# Reading a nanobody interface with Bgt-51569

The target was Bgt-51569, from Blumeria graminis: MRFLVTASTAALGYLFLLVPSVLGGITYWCGPGEEFSSDLADFYARQAGSGQVLNGDPKSPDYEVYRAHRFYGTNNSREPRIYLVQVVSVEPRIRMWRSEKRGWRACTML

The starting binder was a nanobody: QVQLVETGGGLVQAGGSLRLSCAASGNISRFSGIGWYRQAPGKQRELVAAIFGNGSTHYADSVQGRFTISRDNAKNAVYLQMNSLTPEDTAVYFCNAASSYLSASDDDYTYWGQGTQVTVSS

Backbone model:
Amino acid sequence: MRFLVTASTAALGYLFLLVPSVLGGITYWCGPGEEFSSDLADFYARQAGSGQVLNGDPKSPDYEVYRAHRFYGTNNSREPRIYLVQVVSVEPRIRMWRSEKRGWRACTML
Amino acid sequence: QVQLVETGGGLVQAGGSLRLSCAASGNISRFSGIGWYRQAPGKQRELVAAIFGNGSTHYADSVQGRFTISRDNAKNAVYLQMNSLTPEDTAVYFCNAASSYLSASDDDYTYWGQGTQVTVSS
């Protein structure tokens, strides 16, 4: 009776681990351990304001006027990472950025 | 036009529990999400937990496994159950609701409560 140790058990475990990401929609990947669901990004986006845009914030890809909301990372850092949510009128309407030592890095939409 | 009222804060010993409540003046099922933020003196306001319209939830790493957010549409309220409290959980806790609409030109999409103090003694 070998099928308990077989690939079918491992495959079911793999499928279980993958299903939540597919059902959760778009993920914003800002680096290992820095993944944000579309629900969370949308929640932050609805807090965005044009008065929250600061000097040095990244320009939108099409140089459109945008609203911004920043939030802070709490994971594994003594200096919290800064994330910026941009809301623009051009699809995709929600963009996310991660702070770098100098400037900003765009997060990848998965 | 929407009001959020937090209750349930107070003083609790380390290891204890509290349950925060956020009551809304409007129907909470119409919001895209409702969250709890906290702010300790001298620190940035941080999102602690959120519950979204589809029922999915989010927790900050620092509270994962200890805090539980839930929604009761019949009572038009959102709750934060806080267990295994430590002094590092001491903060003012704010309820926040996000509108179901996302406009490029609209700056007033969020609603905040007044905050409720949670103090965890060692």
């Amino acid at each position: 009776m070998r099928f308990l140790v077989t690939a079918s058990t491992a495959a079911l475990g793999y499928l279980f681990l993958l299903v939540p990401s597919v059902l959760g929609g778009i993920t914003y990947w800002c680096g290992p351990g820095e993944e944000f669901s579309s629900d969370l990004a949308d929640f932050y986006a609805r807090q965005a304001g044009s008065g929250q845009v600061l000097n040095g914030d990244p320009k939108s890809p099409d140089y459109e006027v945008y609203r911004a909301h920043r939030f802070y990372g709490t994971n594994n850092s003594r200096e919290p990472r800064i994330y910026l949510v941009q809301v623009v009128s051009v699809e995709p309407r929600i963009r996310m950025w991660r702070s770098e030592k100098r400037g900003w890095r765009a997060c990848t939409m998965l | 036009q929407v009001q959020l009222v937090e209750t349930g804060g107070g003083l609790v010993q380390a290891g204890g529990s509290l349950r925060l409540s956020c009551a809304a003046s409007g129907n909470i099922s119409r919001f895209s999400g409702i969250g709890w933020y906290r702010q300790a003196p001298g620190k940035q306001r941080e999102l602690v937990a959120a519950i979204f319209g589809n029922g999915s939830t989010h927790y900050a790493d620092s509270v994962q496994g200890r805090f539980t957010i839930s929604r009761d549409n019949a009572k038009n309220a959102v709750y934060l159950q806080m267990n295994s409290l430590t002094p590092e959980d001491t903060a003012v806790y704010f309820c926040n609701a996000a509108s179901s609409y996302l406009s490029a030109s609209d700056d007033d999409y969020t609603y905040w409560g007044q905050g409720t103090q949670v103090t965890v003694s060692s």

The site centered on the target's helical stretch from D39 to Q47. The binder's framework and CDR2 covered target L40, F43 and Y44, while CDR3 gathered around target R46 and reached R67, V87, R93 and I94. No binder here was made or assayed; all structures and outcomes were computed. Residues are numbered sequentially along each chain, and every swap is in the binder.

## The loops along the helix

The first candidate combined S32M in CDR1 with S100R and Y101L in CDR3, and predicted affinity climbed. Position 32 traded a hydrogen bond to target R46 for packing against D42 and F43, which suits a flexible, nonpolar methionine. Position 100 kept its backbone bond to target R46, while 101 lost its own. No swap could be credited separately, and all three entered the working design.

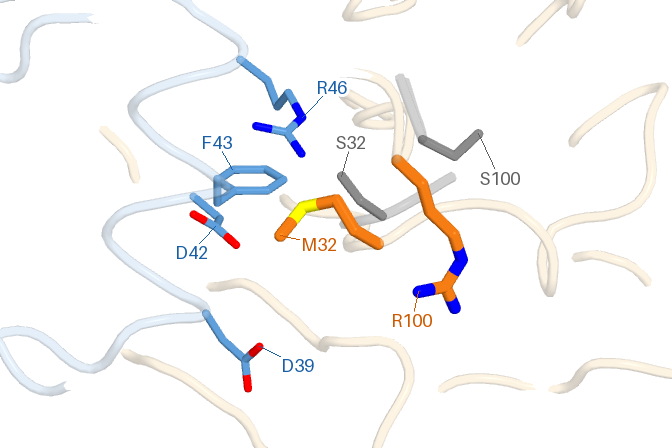
S32M and S100R near target D39, D42, F43 and R46, with old side chains gray, new ones orange and target residues blue. Only one of the repeated predictions is pictured each time, with dashes for its possible hydrogen bonds; a bond that most other predictions lack is treated as absent in the text.

In the F52D, S56Y, L101F and T110L variant, modelled binding was weaker than in the working design. The binder shifted to another pose, with F101 against target L54 and L110 against target P80 and I82. Both altered CDR2 positions lost their hold on the helix, perhaps partly because an acid had replaced the ring beside acidic target D39.

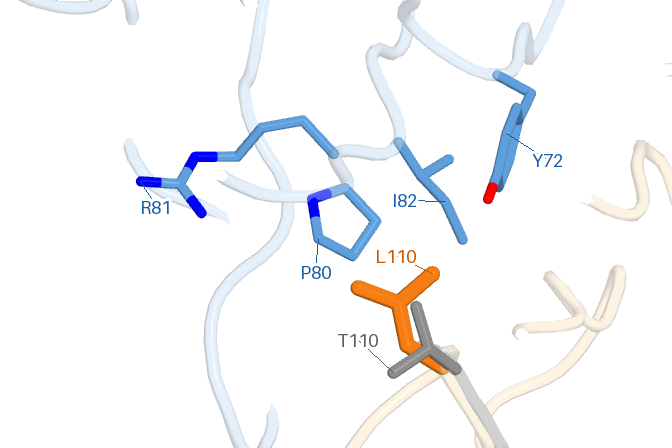
T110L near target Y72, P80 and I82, with the old binder overlaid on the new pose.

F52S, S103P, A104L and T110S together were predicted to destabilize the complex severely. No reliable placement emerged, so the new contacts were unknown. Serine removed the ring covering target L40 and F43, and proline may have distorted the backbone that bonded to target R67.

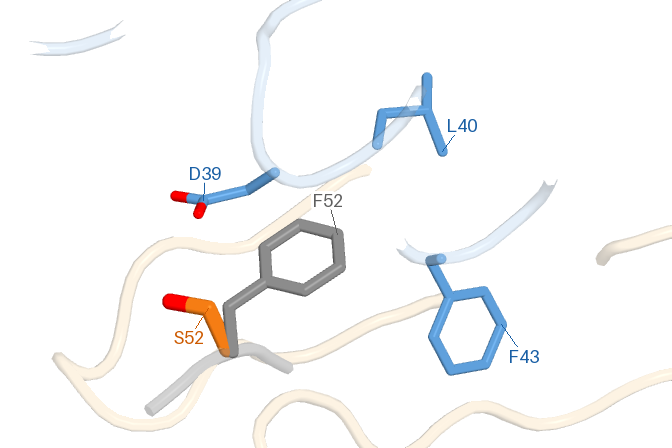
F52S beside target D39, L40 and F43, with the variant placed in the earlier pose.

Against the working design, L101S was computed to be about equivalent, and it was not kept. Both leucine and serine only grazed target R46, suggesting that this CDR3 side chain contributed little.

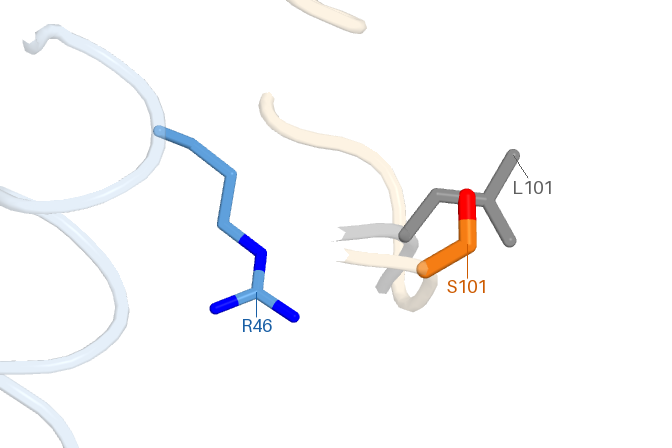
L101S beside target R46.

Where A98V was made, predicted affinity fell steeply. Valine still lay against target F43 and R46, but binder Y109 lost its packing with target R46 and R67. The branched side chain probably needed more room than this spot offered, disturbing another part of CDR3.

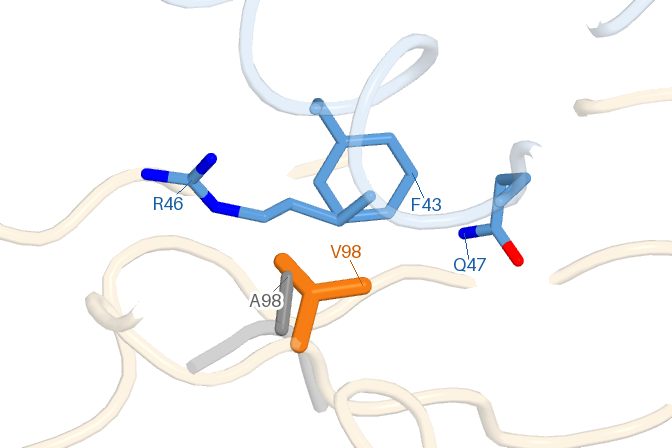
A98V among target F43, R46 and Q47.

## The target's arginines and their surroundings

In the Y109D variant, predicted binding was stronger than in the working design. Tyrosine had rested against target R46 and R67. Aspartate kept the R46 contact, added a backbone-to-backbone hydrogen bond there, and formed a salt bridge with R67. A negative charge plausibly suited this positive patch, and the swap was carried forward.

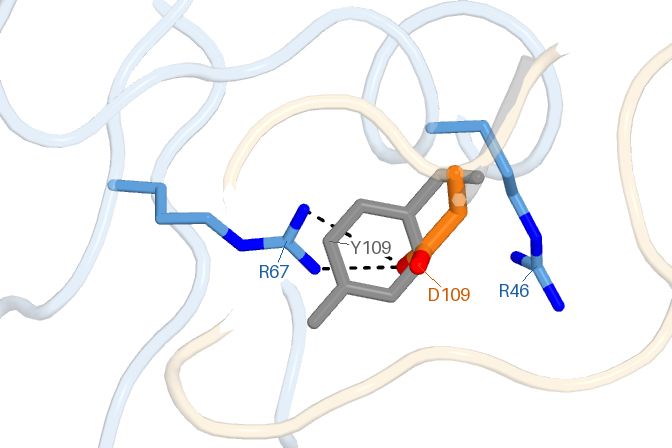
Y109D with target R46 and R67.

The computed outcome of I34F, H58Y and D107Y, one swap per CDR, was a much less stable complex. The pose changed: position 58 left target L40 for I82, and position 107 moved from the fringe of target A48 and R67 onto D39 and L40. The added aromatic bulk may not have fitted the earlier arrangement.

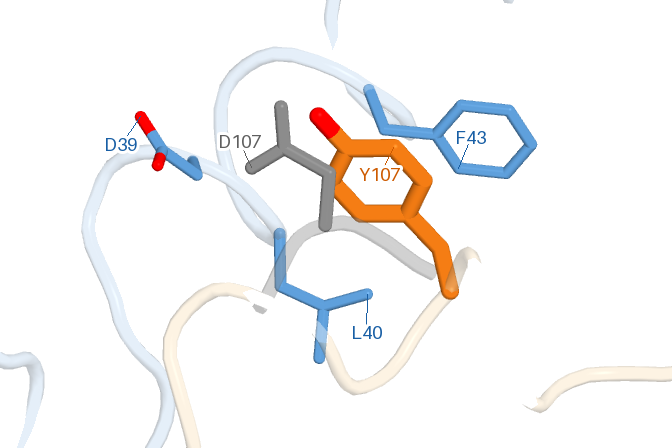
D107Y near target D39, L40 and F43, with the old binder overlaid on the new pose.

Compared with the working design, L102F, S103G and D107N in CDR3 were predicted to be far worse. F102 retained target V87, R93 and I94 but lost A45 and R46, while G103 and N107 made no lasting contact. Binder D109 also lost its salt bridge, and binder N96 its bond to target Q47. A larger ring beside a flexible glycine may have unseated the loop.

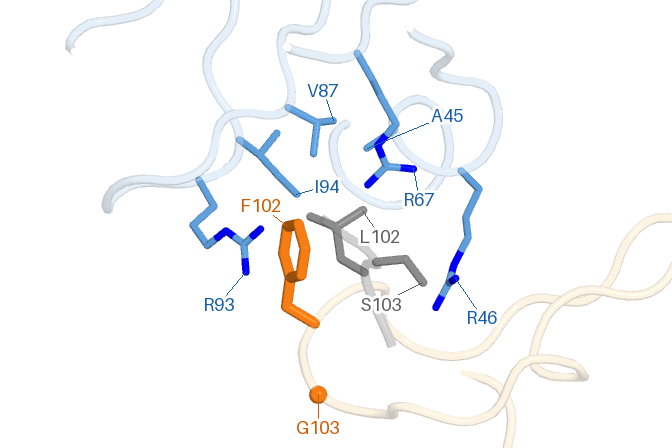
L102F and S103G with target A45, R46, R67, V87, R93 and I94.

With D109Q alone, expected affinity dropped. Glutamine touched target R46 and hydrogen-bonded to R67, but the salt bridge and the backbone bond to R46 were gone. In this background, a neutral amide apparently did not make up for the acid, even though binder D106 gained bonds to target S50.

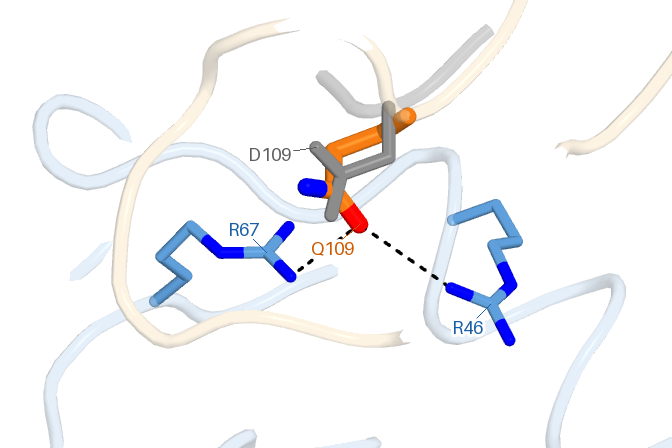
D109Q with target R46 and R67.

In the candidate carrying G33F, L102Y and D109E, modelled binding was far weaker. Its pose was too uncertain for contacts to explain why. Every swap added size, so crowding was possible, either in CDR1 near target F43 or along CDR3.

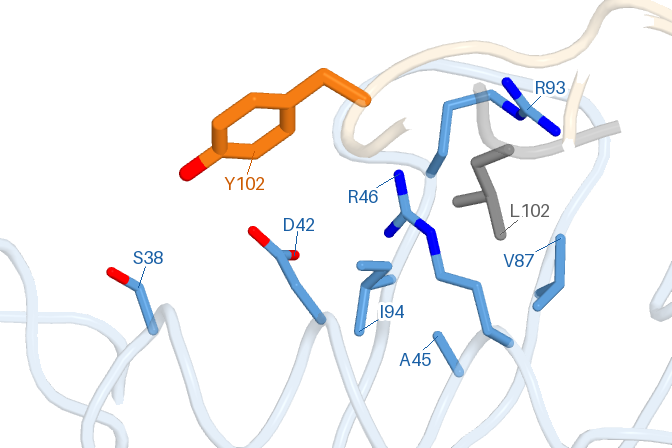
L102Y near target A45, R46, V87, R93 and I94, with the variant placed in the earlier pose.

L102V was predicted to destabilize the complex. Leucine had spanned from target A45 and R46 on the helix to V87, R93 and I94, whereas valine touched only R46. Both are nonpolar, so the loss probably reflected valine's shorter reach.

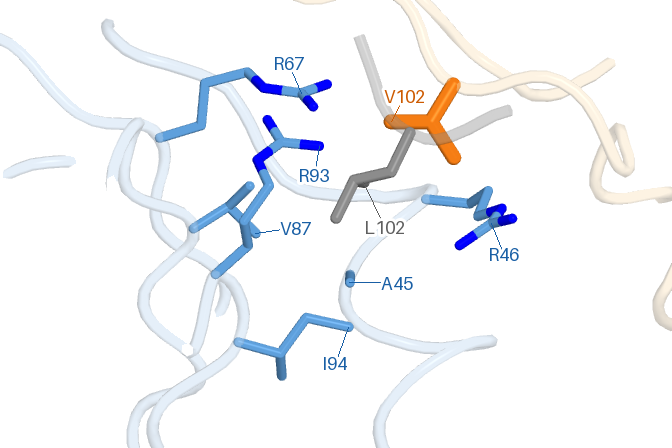
L102V with target A45, R46, R67, V87, R93 and I94.

## Contacts from target D39 to S50

Set against the working design, the combination of N54S, L101S, D109Q and T110S was computed to bind better. In CDR2, S54 preserved the hydrogen bond to target D39. In CDR3, S101 stayed peripheral, Q109 exchanged the salt bridge for a hydrogen bond to target R67, and S110 gained one to the backbone of target R46. Binder A104 and D106 added bonds to target R67 and S50, respectively.

All four swaps were kept. Because D109Q alone had been unfavorable, its companions evidently mattered. The new S110 bond was a plausible reason, though no candidate isolated it.

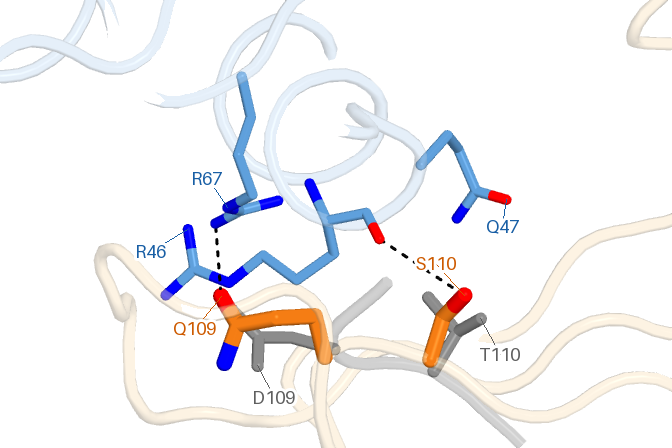
D109Q and T110S beside target R46, Q47 and R67.

Where G33Q, S99E and S110R were made, predicted affinity plunged. No dependable pose was found. Positions 99 and 110 had both hydrogen-bonded to target R46, and a long, positive side chain at 110 may have crowded or repelled that arginine.

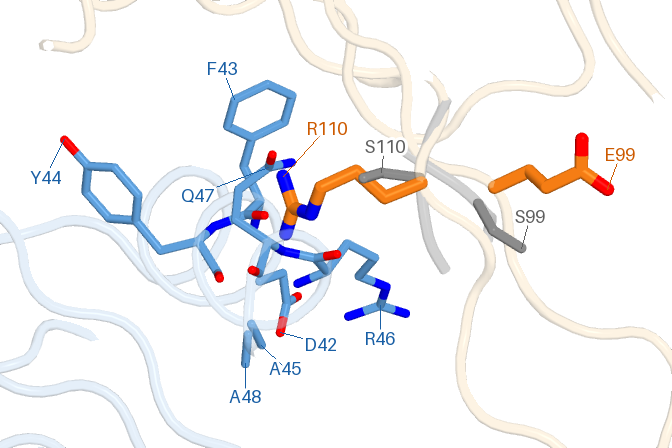
S110R and S99E along target D42 to A48, with the variant placed in the earlier pose.

In the M32S, S105T, D106S and S110G variant, computed binding was much weaker than in the working design. S32 replaced methionine's packing with hydrogen bonds to target D42 and R46. Meanwhile, position 105 lost its bond to target R67, 106 left target G49 and S50, and 110 released target R46. The new CDR1 bonds apparently could not offset these losses.

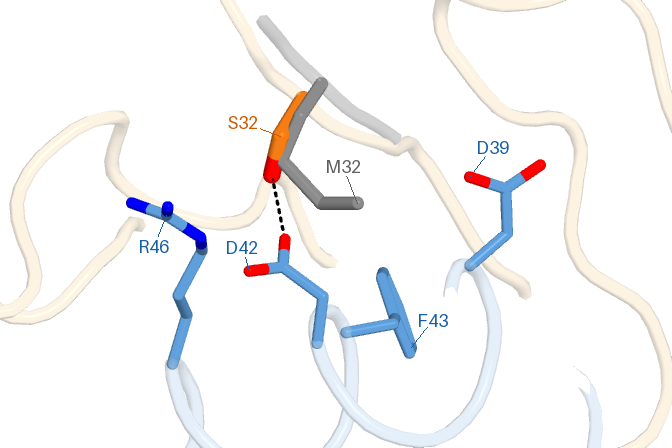
M32S near target D39, D42, F43 and R46.

The predicted outcome of G33W, R100Y, A104E and S110A was a greatly destabilized complex. The binder could not be placed with confidence, leaving the cause open. Alanine removed the hydroxyl at 110, and tryptophan put a large ring where glycine had skirted target F43.

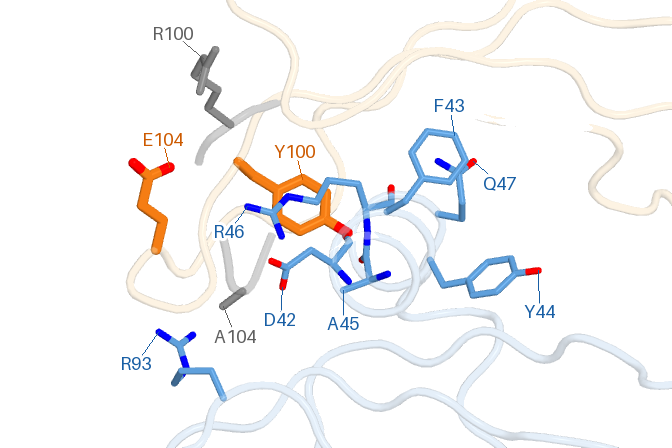
A104E and R100Y near target D42 to Q47 and R93, with the variant placed in the earlier pose.

Relative to the working design, F52W was predicted to bind worse. Phenylalanine had covered target D39, L40 and F43. In a changed pose, tryptophan instead met target Y72, P80 and I82 and hydrogen-bonded to the backbone of G73. Being aromatic was apparently not enough, and the larger ring may have fitted the helix poorly.

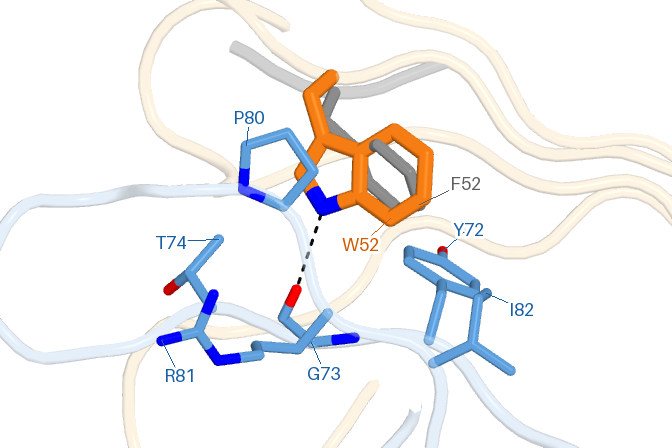
F52W near target Y72, G73, P80 and I82, with the old binder overlaid on the new pose.

## The whole interface

The best design differed from the start by S32M, N54S, S100R, Y101S, Y109Q and T110S, and was predicted to bind far better.

Its sequence was: QVQLVETGGGLVQAGGSLRLSCAASGNISRFMGIGWYRQAPGKQRELVAAIFGSGSTHYADSVQGRFTISRDNAKNAVYLQMNSLTPEDTAVYFCNAASRSLSASDDDQSYWGQGTQVTVSS

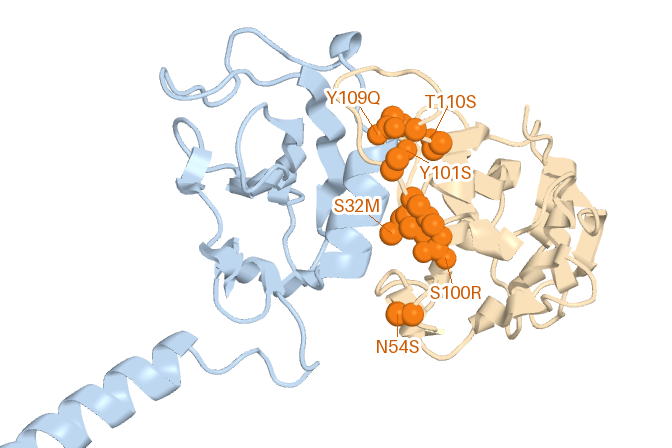
The final complex, with the target pale blue, the binder pale orange and side chains changed from the start as orange spheres.

Along the helix, the predictions favored closely sized nonpolar side chains on the binder: phenylalanine at 52 over target L40 and F43, a small alanine at 98, and leucine at 102 reaching target V87 and I94. Binder M32, Y37 and L47 also covered target F43, while serines at 54 and 56 bonded to target D39.

Around target R46 and R67, they favored a CDR3 rich in backbone hydrogen bonds, with binder D106 holding target S50. Position 109 did well with aspartate, or with glutamine when accompanied by S54, S101 and S110. Position 101 accepted either leucine or serine.

The predictions argued against enlarging binder positions 52 or 98 and against shortening 102. Every candidate that replaced binder G33 or S103 also fared far worse, although those swaps always came with others.